# Fitting a nanobody to a bacterial nucleic acid-binding protein

Water-avoiding side chains and charged groups lie close together at this site on a bacterial nucleic acid-binding protein. A binder must cover the former without leaving the latter stripped of water and short of partners. All structures and binding effects here come from computation, and none is an experimental measurement.

The target sequence is: MNRLFLDTSYVIALETDDDQSHNLATTHWQKLIESPFQLITTSYVFTEIVNFFNSRYRHAKAVEVGQRLLTSQKVELIQVDIILFEQAWQLFQKYNDKSYSMTDCVSFVVMQQTSLNYALTFDKHFSQAGFTQLPKTIR

The starting nanobody is: QVQLVESGGGLVQPRGSLRLSCAASGFTFSNYAMSWYRQAPGKEREMVSTINSNGGTTNYSDSVKGRFTISRDNAKNTVYLHMNSLKPEDTAVYYCNADIGFVGPWGQGTQVTVSS

Predicted complex (target, then binder):
């Protein structure tokens, strides 16, 4: 079973036809679904995705994607509780030179605690933090 | 490529019955949960029913519970929705979907119209 972290940028790329990473995301997704997989994400990533579509006058899309993330048996959505929030906040304070967001820090804590090595993302912050990005980008 | 083709819709009188079918291709059907959704005019698409990969667990929205039955035939890569006691409120385009992505491609759906 492939267990992968699901980041905001991957979902946006997959669900936005004119995103510059759309073709790469869709091609990777089509290969991913050929084998069993499980996705882990967070309520902060969920919020970023839903707000992205809603702010672009695509409320119906935001609801559709959000409902899929909440109901899919392939997606474990981790609610950010007080403990996770404080751990991410401490990490955020420590990395004053990396431009990591609070969402990034929550994601990194979750990946460490769940022993995830791979993230579905186009955000290089994940590789800077020592994780492997998928799909792999071509230089 | 994932393809989902819904069929079996039509015009029925209140309290009538219909059986919808969804033929699936482009993925290993027996590995994934399947769902039926519907979209009435002017409304958001809503989940109607779900069935797990081996057919052992089913769920229904409150509005259809007791009236609709979801089933699947993994040998035919097909999911069904048997609809009984139809009401005008059930009028919608019905879509099936596989739990293989966030918002995957939707088929054209099948129109169900319950006359008043």
């Amino acid at each position: 079973m492939n267990r992968l972290f699901l980041d905001t940028s991957y979902v946006i790329a997959l669900e936005t036809d004119d995103d510059q990473s759309h073709n790469l995301a869709t091609t990777h997704w089509q290969k991913l679904i050929e084998s069993p997989f499980q996705l882990i994400t967070t309520s902060y990533v969920f919020t970023e995705i839903v707000n992205f579509f809603n702010s672009r006058y695509r409320h119906a899309k935001a609801v559709e994607v959000g409902q899929r993330l909440l109901t899919s048996q392939k997606v474990e959505l981790i609610q950010v509780d007080i403990i996770l929030f404080e751990q991410a906040w401490q990490l955020f304070q420590k990395y004053n030179d990396k431009s990591y967001s609070m969402t990034d820090c929550v994601s990194f804590v979750v990946m460490q605690q769940t022993s995830l090595n791979y993230a579905l993302t186009f955000d290089k912050h994940f590789s800077q933090a020592g994780f492997t990005q998928l799909p792999k980008t071509i230089r | 490529q994932v393809q989902l083709v819904e069929s079996g819709g039509g015009l029925v009188q209140p309290r009538g019955s219909l059986r919808l079918s969804c033929a699936a291709s482009g993925f290993t059907f027996s590995n994934y949960a399947m769902s039926w959704y519907r979209q009435a005019p002017g409304k958001e698409r809503e989940m109607v029913s779900t069935i797990n990969s081996n057919g052992g667990t089913t769920n229904y929205s409150d509005s259809v519970k007791g009236r609709f039955t979801i089933s699947r035939d993994n040998a035919k890569n097909t999911v069904y929705l048997h609809m009984n006691s139809l009401k005008p409120e059930d009028t919608a385009v019905y879509y099936c979907n596989a739990d293989i992505g966030f918002v995957g491609p939707w088929g054209q759906g099948t129109q169900v119209t319950v006359s008043s």

Residues are numbered sequentially along each chain, rather than by an antibody scheme. Each round mutates the parent sequence, meaning the best design so far.

## N31→Y/N97→Q/D99→T

With N31→Y/N97→Q/D99→T, is binding tightened or loosened? Greatly loosened, by the prediction, and no reliable binding arrangement emerges.

In the parent, CDR1 residue N31 only grazes the target's K74. In CDR3, N97 hydrogen-bonds to the target's R68, and D99 to its S72 and Q73 backbone. Longer glutamine and shorter, uncharged threonine may miss those partners, but no single mutation can be blamed.

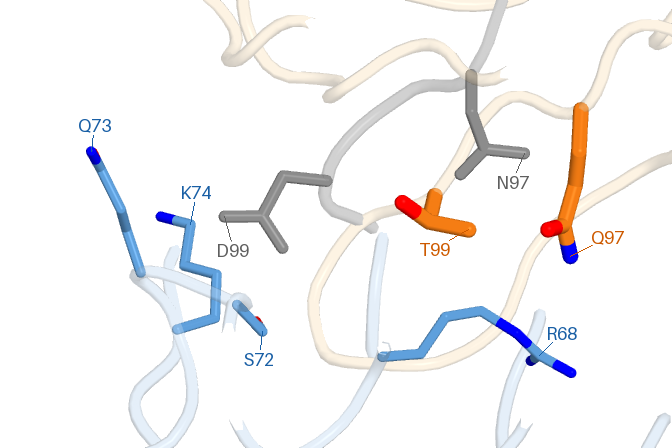
D99→T and N97→Q are shown near the target's R68, S72, Q73 and K74, with old side chains gray, new ones orange and target residues blue. Here and below, any dashes link polar atoms that lie close in one sampled model; the text goes by what most predictions agree on, which may be fewer bonds.

## A33→L/V103→S

How does A33→L/V103→S compare with the parent sequence? It probably outperforms it, and both mutations carry forward.

In CDR1, leucine rests against the target's Q73, which alanine hardly reaches. In CDR3, valine lies against the target's charged E15, whereas serine hydrogen-bonds to E15 and K61 and contacts E64. A hydroxyl plausibly suits these charged neighbours better, though leucine may share the credit. The backbones of binder N31 and G104 also gain hydrogen bonds, to the target's K74 and E64 respectively.

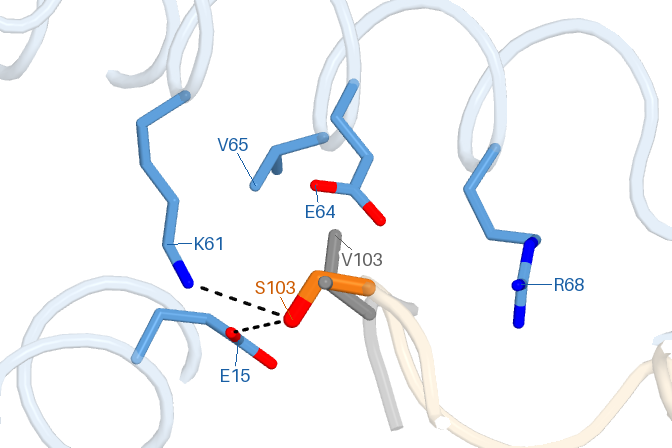
V103→S is shown with the target's E15, K61, E64, V65 and R68.

## F27→V

Is F27→V an upgrade for binding? No, it is predicted to be a steep downgrade.

The parent's F27, in CDR1, has no consistent contact with the target, yet the valine variant cannot be placed with confidence. The contacts do not explain this. The ring may support the loop's shape in this particular sequence.

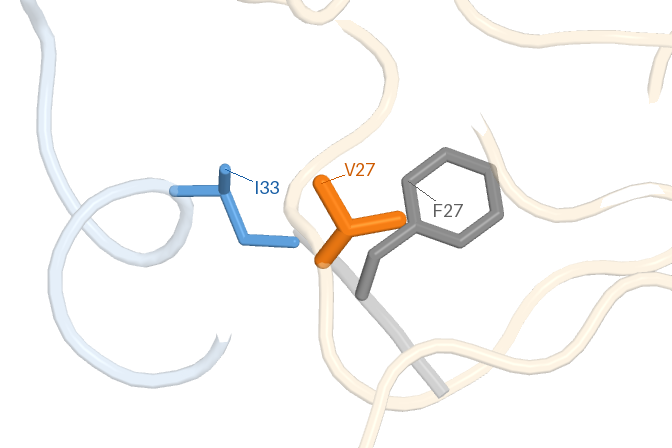
F27→V is shown with the target's I33.

## A98→G/G101→D/S103→H

Would you expect A98→G/G101→D/S103→H to help the binder engage the target? No, it should hinder engagement severely, and the model settles on no trustworthy complex.

In the parent's CDR3, A98 brushes the target's R68, G101 bonds to R68 through its backbone, and S103 bonds to the target's E15 and K61. Glycine at 98 could slacken the loop, while aspartate and histidine could crowd it. These effects cannot be separated.

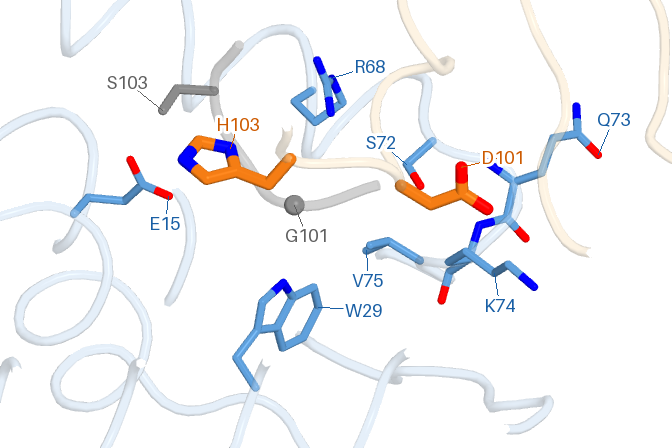
S103→H and G101→D are overlaid on the parent's pose near the target's E15, W29, R68 and S72.

## Y32→T

Does Y32→T tighten or loosen binding? It tightens it, by the look of the model, and joins the parent sequence.

This CDR1 tyrosine hydrogen-bonds to the target's I33 backbone and lies against its F37 and K74, while threonine makes no lasting contact. Elsewhere, binder F27 gains contact with the target's I33, F102 with its Y10, and S103 with its W29. Binder N97 and G101 lose their bonds to the target's R68, and binder I100 loses its packing against target I33. The gain may come from the binder reseating itself.

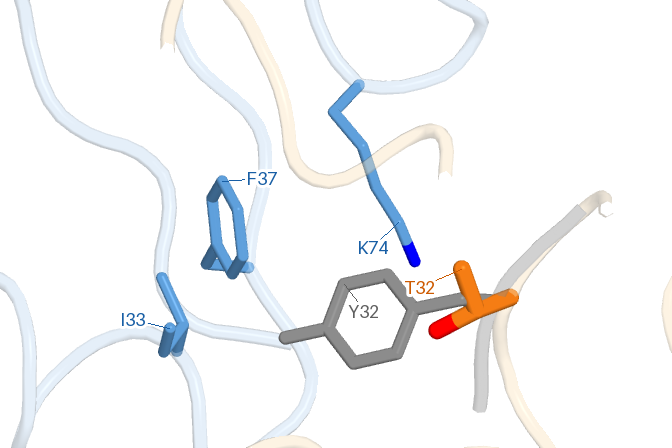
Y32→T is shown with the target's I33, F37 and K74.

## D99→W

How does D99→W measure up to the parent? It probably underperforms by a wide margin, with no dependable fit found.

The binder's aspartate hydrogen-bonds to the target's S72 and Q73 backbone. Bulky tryptophan cannot accept hydrogen bonds as a carboxylate does, so this polar loop likely needs a compact acceptor opposite it.

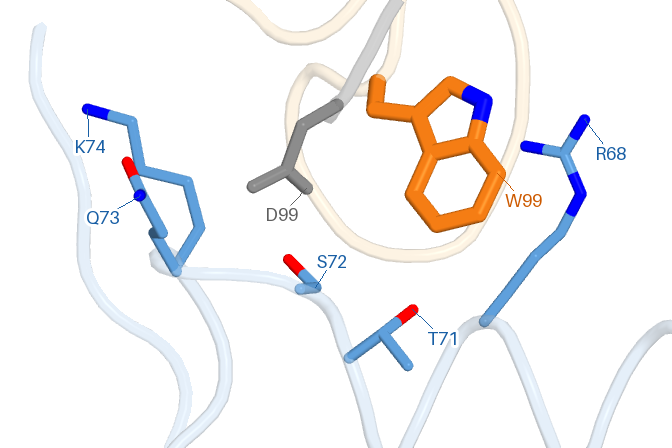
D99→W is shown with the target's R68, T71, S72, Q73 and K74.

## F27→V/N31→L

Does F27→V/N31→L upgrade the binder? No, the computed result is a major downgrade.

Valine gives up the ring's contact with the target's I33. Position 31 loses its backbone bond to the target's K74, and the leucine only skims its Q73. Binder I100 regains contact with target I33, but CDR1 appears to be left with too little grip.

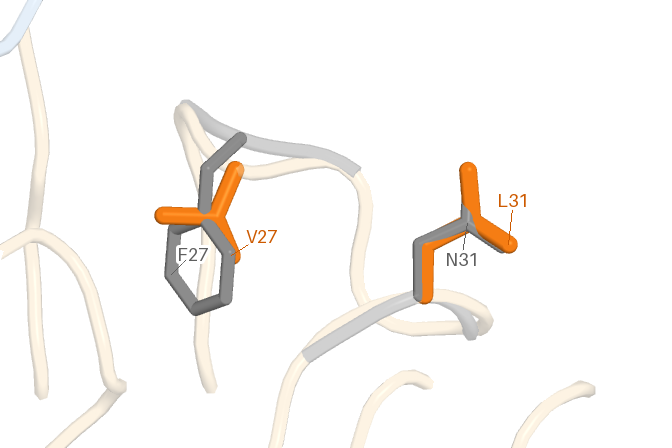
N31→L and F27→V are shown with the old binder overlaid on the new pose, and no target residue is near enough to draw.

## T28→V/I100→L/F102→D

Should T28→V/I100→L/F102→D help engagement? No, it is expected to hinder it badly, leaving no credible pose.

The parent's T28, in CDR1, hydrogen-bonds to the target's E34 backbone, and valine has no hydroxyl to offer. Binder I100 makes only glancing contacts. Binder F102, in CDR3, fills a mostly hydrophobic pocket formed by the target's L6, Y10, V11, L14, E15, W29, L39 and L69. Burying a negative charge there is the likeliest problem, although it is not tested alone.

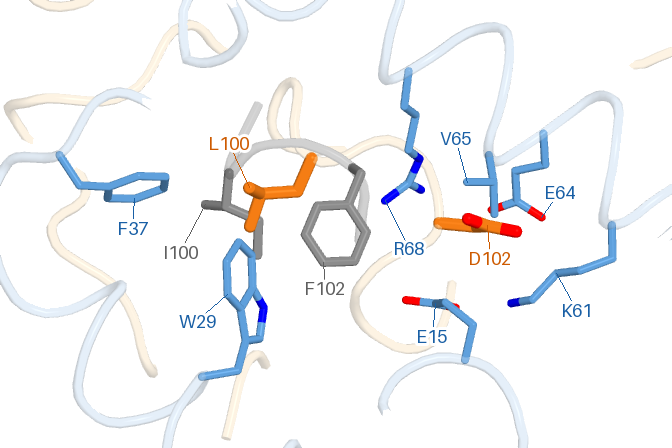
F102→D and I100→L are overlaid on the parent's pose near the target's E15, W29, F37 and R68.

## I100→F/F102→Y

With I100→F/F102→Y, is binding tightened or loosened? Sharply loosened, the prediction suggests, with no convincing placement.

Tyrosine keeps the ring but adds a hydroxyl that may find no partner in the pocket. Phenylalanine could also be too large where binder I100 lightly touches the target's W29, I33, F37 and K74. Either or both may be responsible.

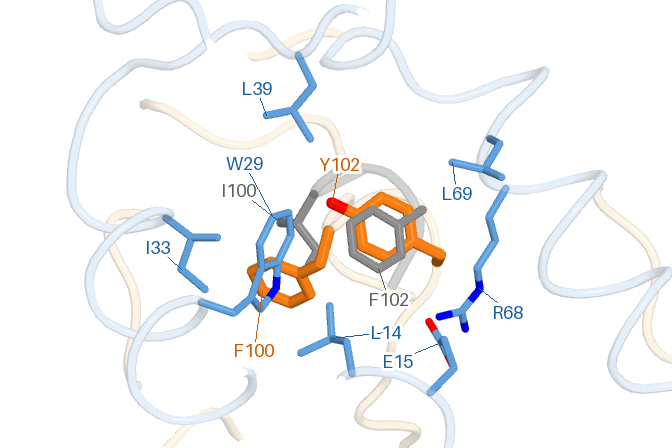
F102→Y and I100→F are shown with the target's L14, E15, W29, I33, L39 and L69.

## N31→K/L33→I/F102→W

How does N31→K/L33→I/F102→W fare against the parent? It probably underperforms, although it retains a modelled pose.

Tryptophan keeps the pocket contacts except the target's Y10, and its backbone bonds to the target's R68. The binder's new isoleucine meets target Q73 as leucine does, but lysine at 31 loses the backbone bond to target K74. Binder F27 and T28 also lose their hold on the target's I33 and E34. The pocket seems able to admit a larger ring, so the cost may lie partly in CDR1.

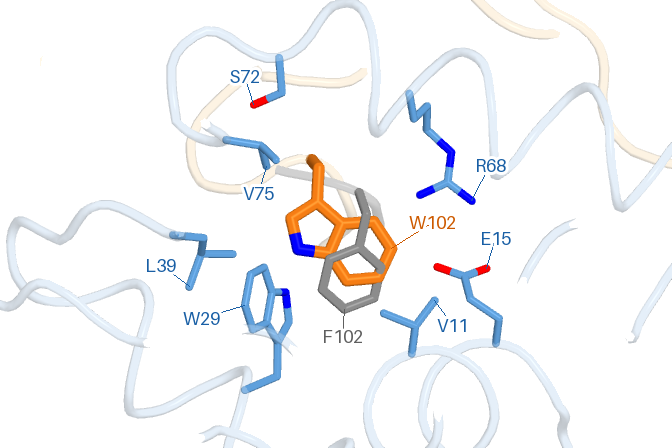
F102→W is shown with the target's V11, E15, W29, L39 and R68.

## F27→V/N31→L/T32→Y

Is F27→V/N31→L/T32→Y an upgrade over the parent? Yes, it is a predicted upgrade, and all three mutations are kept.

The restored tyrosine bonds to the target's I33 backbone and lies against its I33, F37 and K74. Leucine trades the bond to K74 for packing on the target's S35 and P36, while valine scarcely reaches target I33. Binder I100 now nestles against the target's W29 and I33, and binder L33 leaves target Q73.

This variant differs from the earlier F27→V/N31→L design only at position 32, so tyrosine makes the difference in this setting. It may anchor CDR1 where leucine can reach the proline.

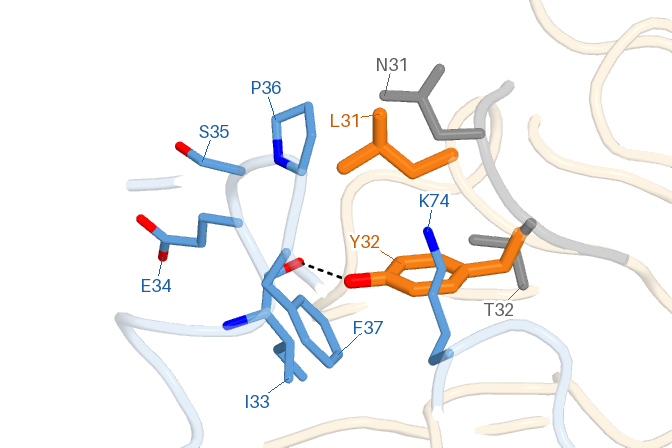
N31→L and T32→Y are shown with the target's I33, S35, P36, F37 and K74.

## G104→K

Would you expect G104→K to help the binder engage? No, it should be a serious hindrance.

This CDR3 glycine bonds through its backbone to the target's R68. Lysine lies against R68 instead, bringing two positive charges together. Binder I100 also loses contact with the target's W29, and binder G101 and S103 lose backbone bonds to its S72 and R68, respectively. Repulsion and added bulk may both displace the loop.

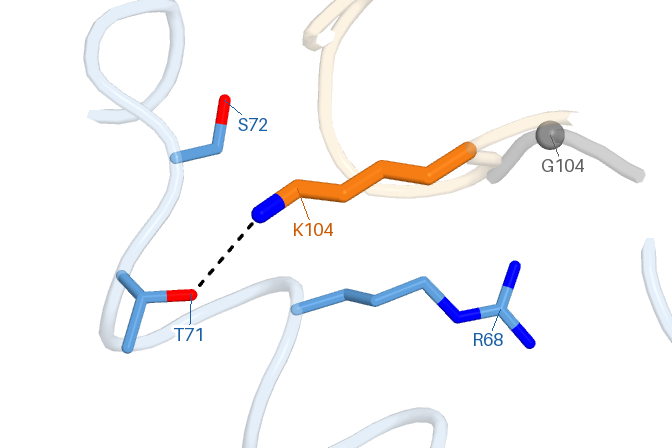
G104→K is shown with the target's R68, T71 and S72.

## L31→E/A98→S/F102→Y

Does L31→E/A98→S/F102→Y tighten or loosen binding? It loosens it greatly in the model, which finds no secure arrangement.

Each mutation adds polarity: where binder L31 covers the target's S35 and P36, where A98 grazes its R68, and where F102 fills its pocket. Tyrosine at 102 again accompanies a large loss, but again has company.

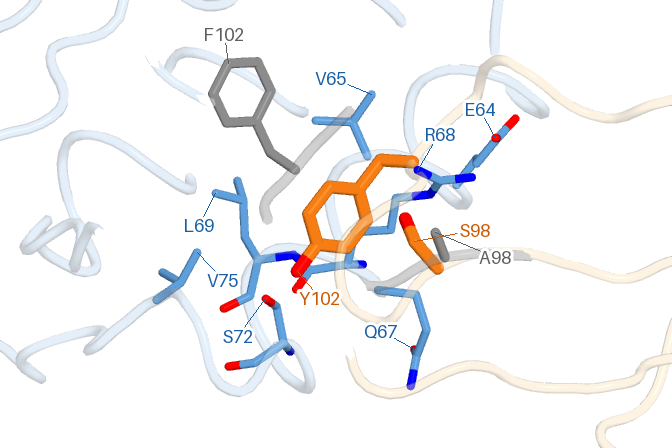
F102→Y and A98→S are overlaid on the parent's pose near the target's V65, R68, L69 and S72.

## T28→D

How does T28→D compare with the parent? It probably falls far short.

The binder's threonine touches the target's E34 and bonds to its backbone. Aspartate keeps neither contact, perhaps because it lacks a hydroxyl donor and is repelled by the glutamate. CDR3 is affected too: I100, G101 and G104 lose contacts with the target's W29, S72 and R68, respectively.

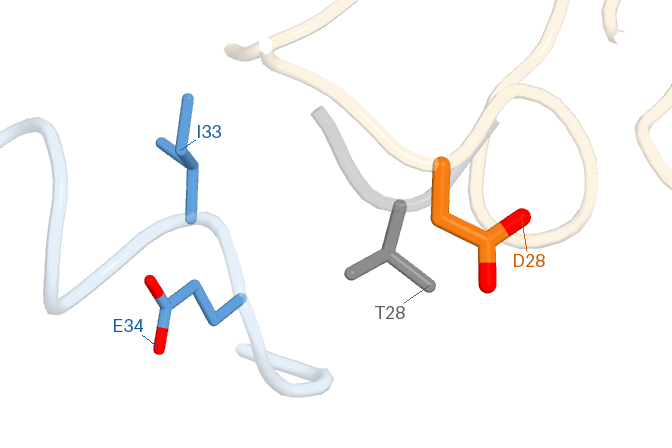
T28→D is shown with the target's I33 and E34.

## G101→E

Is G101→E an upgrade for binding? No, it is computed to be a large downgrade, with no confidently placed complex.

The binder's G101, beside the pocket-filling ring, now bonds through its backbone to the target's S72. Both acidic replacements tried here accompany lost poses, suggesting that a side chain crowds the turn, restricts its backbone or brings an unwelcome charge.

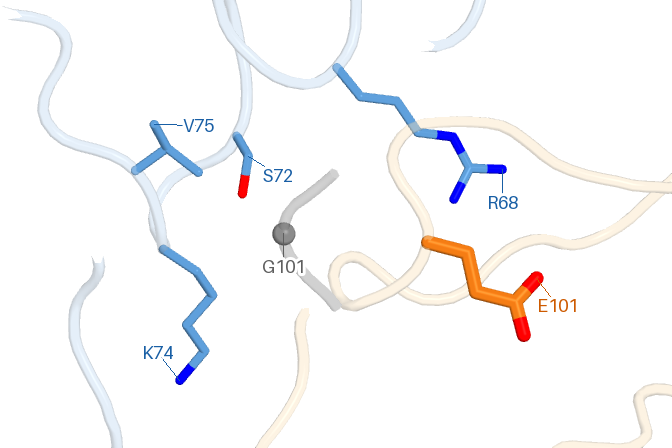
G101→E is overlaid on the parent's pose near the target's R68, S72, K74 and V75.

## What this target wants from a binder

The best design carries F27→V/N31→L/A33→L/V103→S, with Y32 restored. It is predicted to bind far better than the starting nanobody, and its modelled interface is moderately confident.

Its sequence is: QVQLVESGGGLVQPRGSLRLSCAASGVTFSLYLMSWYRQAPGKEREMVSTINSNGGTTNYSDSVKGRFTISRDNAKNTVYLHMNSLKPEDTAVYYCNADIGFSGPWGQGTQVTVSS

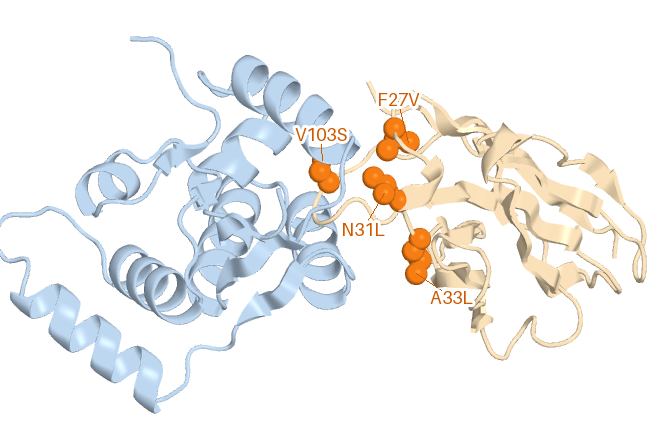
The final complex is shown with the target pale blue, the binder pale orange and side chains that differ from the start as orange spheres.

In CDR3, the predictions favor phenylalanine at 102 for the hydrophobic pocket, with I100 against the target's W29 and I33. They favor glycines at 101 and 104, whose backbones meet the target's S72 and R68, and compact polar side chains nearby: D99 for the target's S72 and Q73, N97 for its R68, and S103 for its E15. Framework W106 adds a hydrogen bond to the target's E64.

In CDR1, they favor a hydroxyl at 28 for the target's E34 backbone, and leucine at 31 against its S35 and P36. Valine at 27 and leucine at 31 are favored only as a pair accompanied by Y32.

The predictions disfavor bulk at binder position 99, acids at 28 and 101, and lysine at 104. They also argue against aspartate or tyrosine at 102, though that evidence comes only from combined mutations.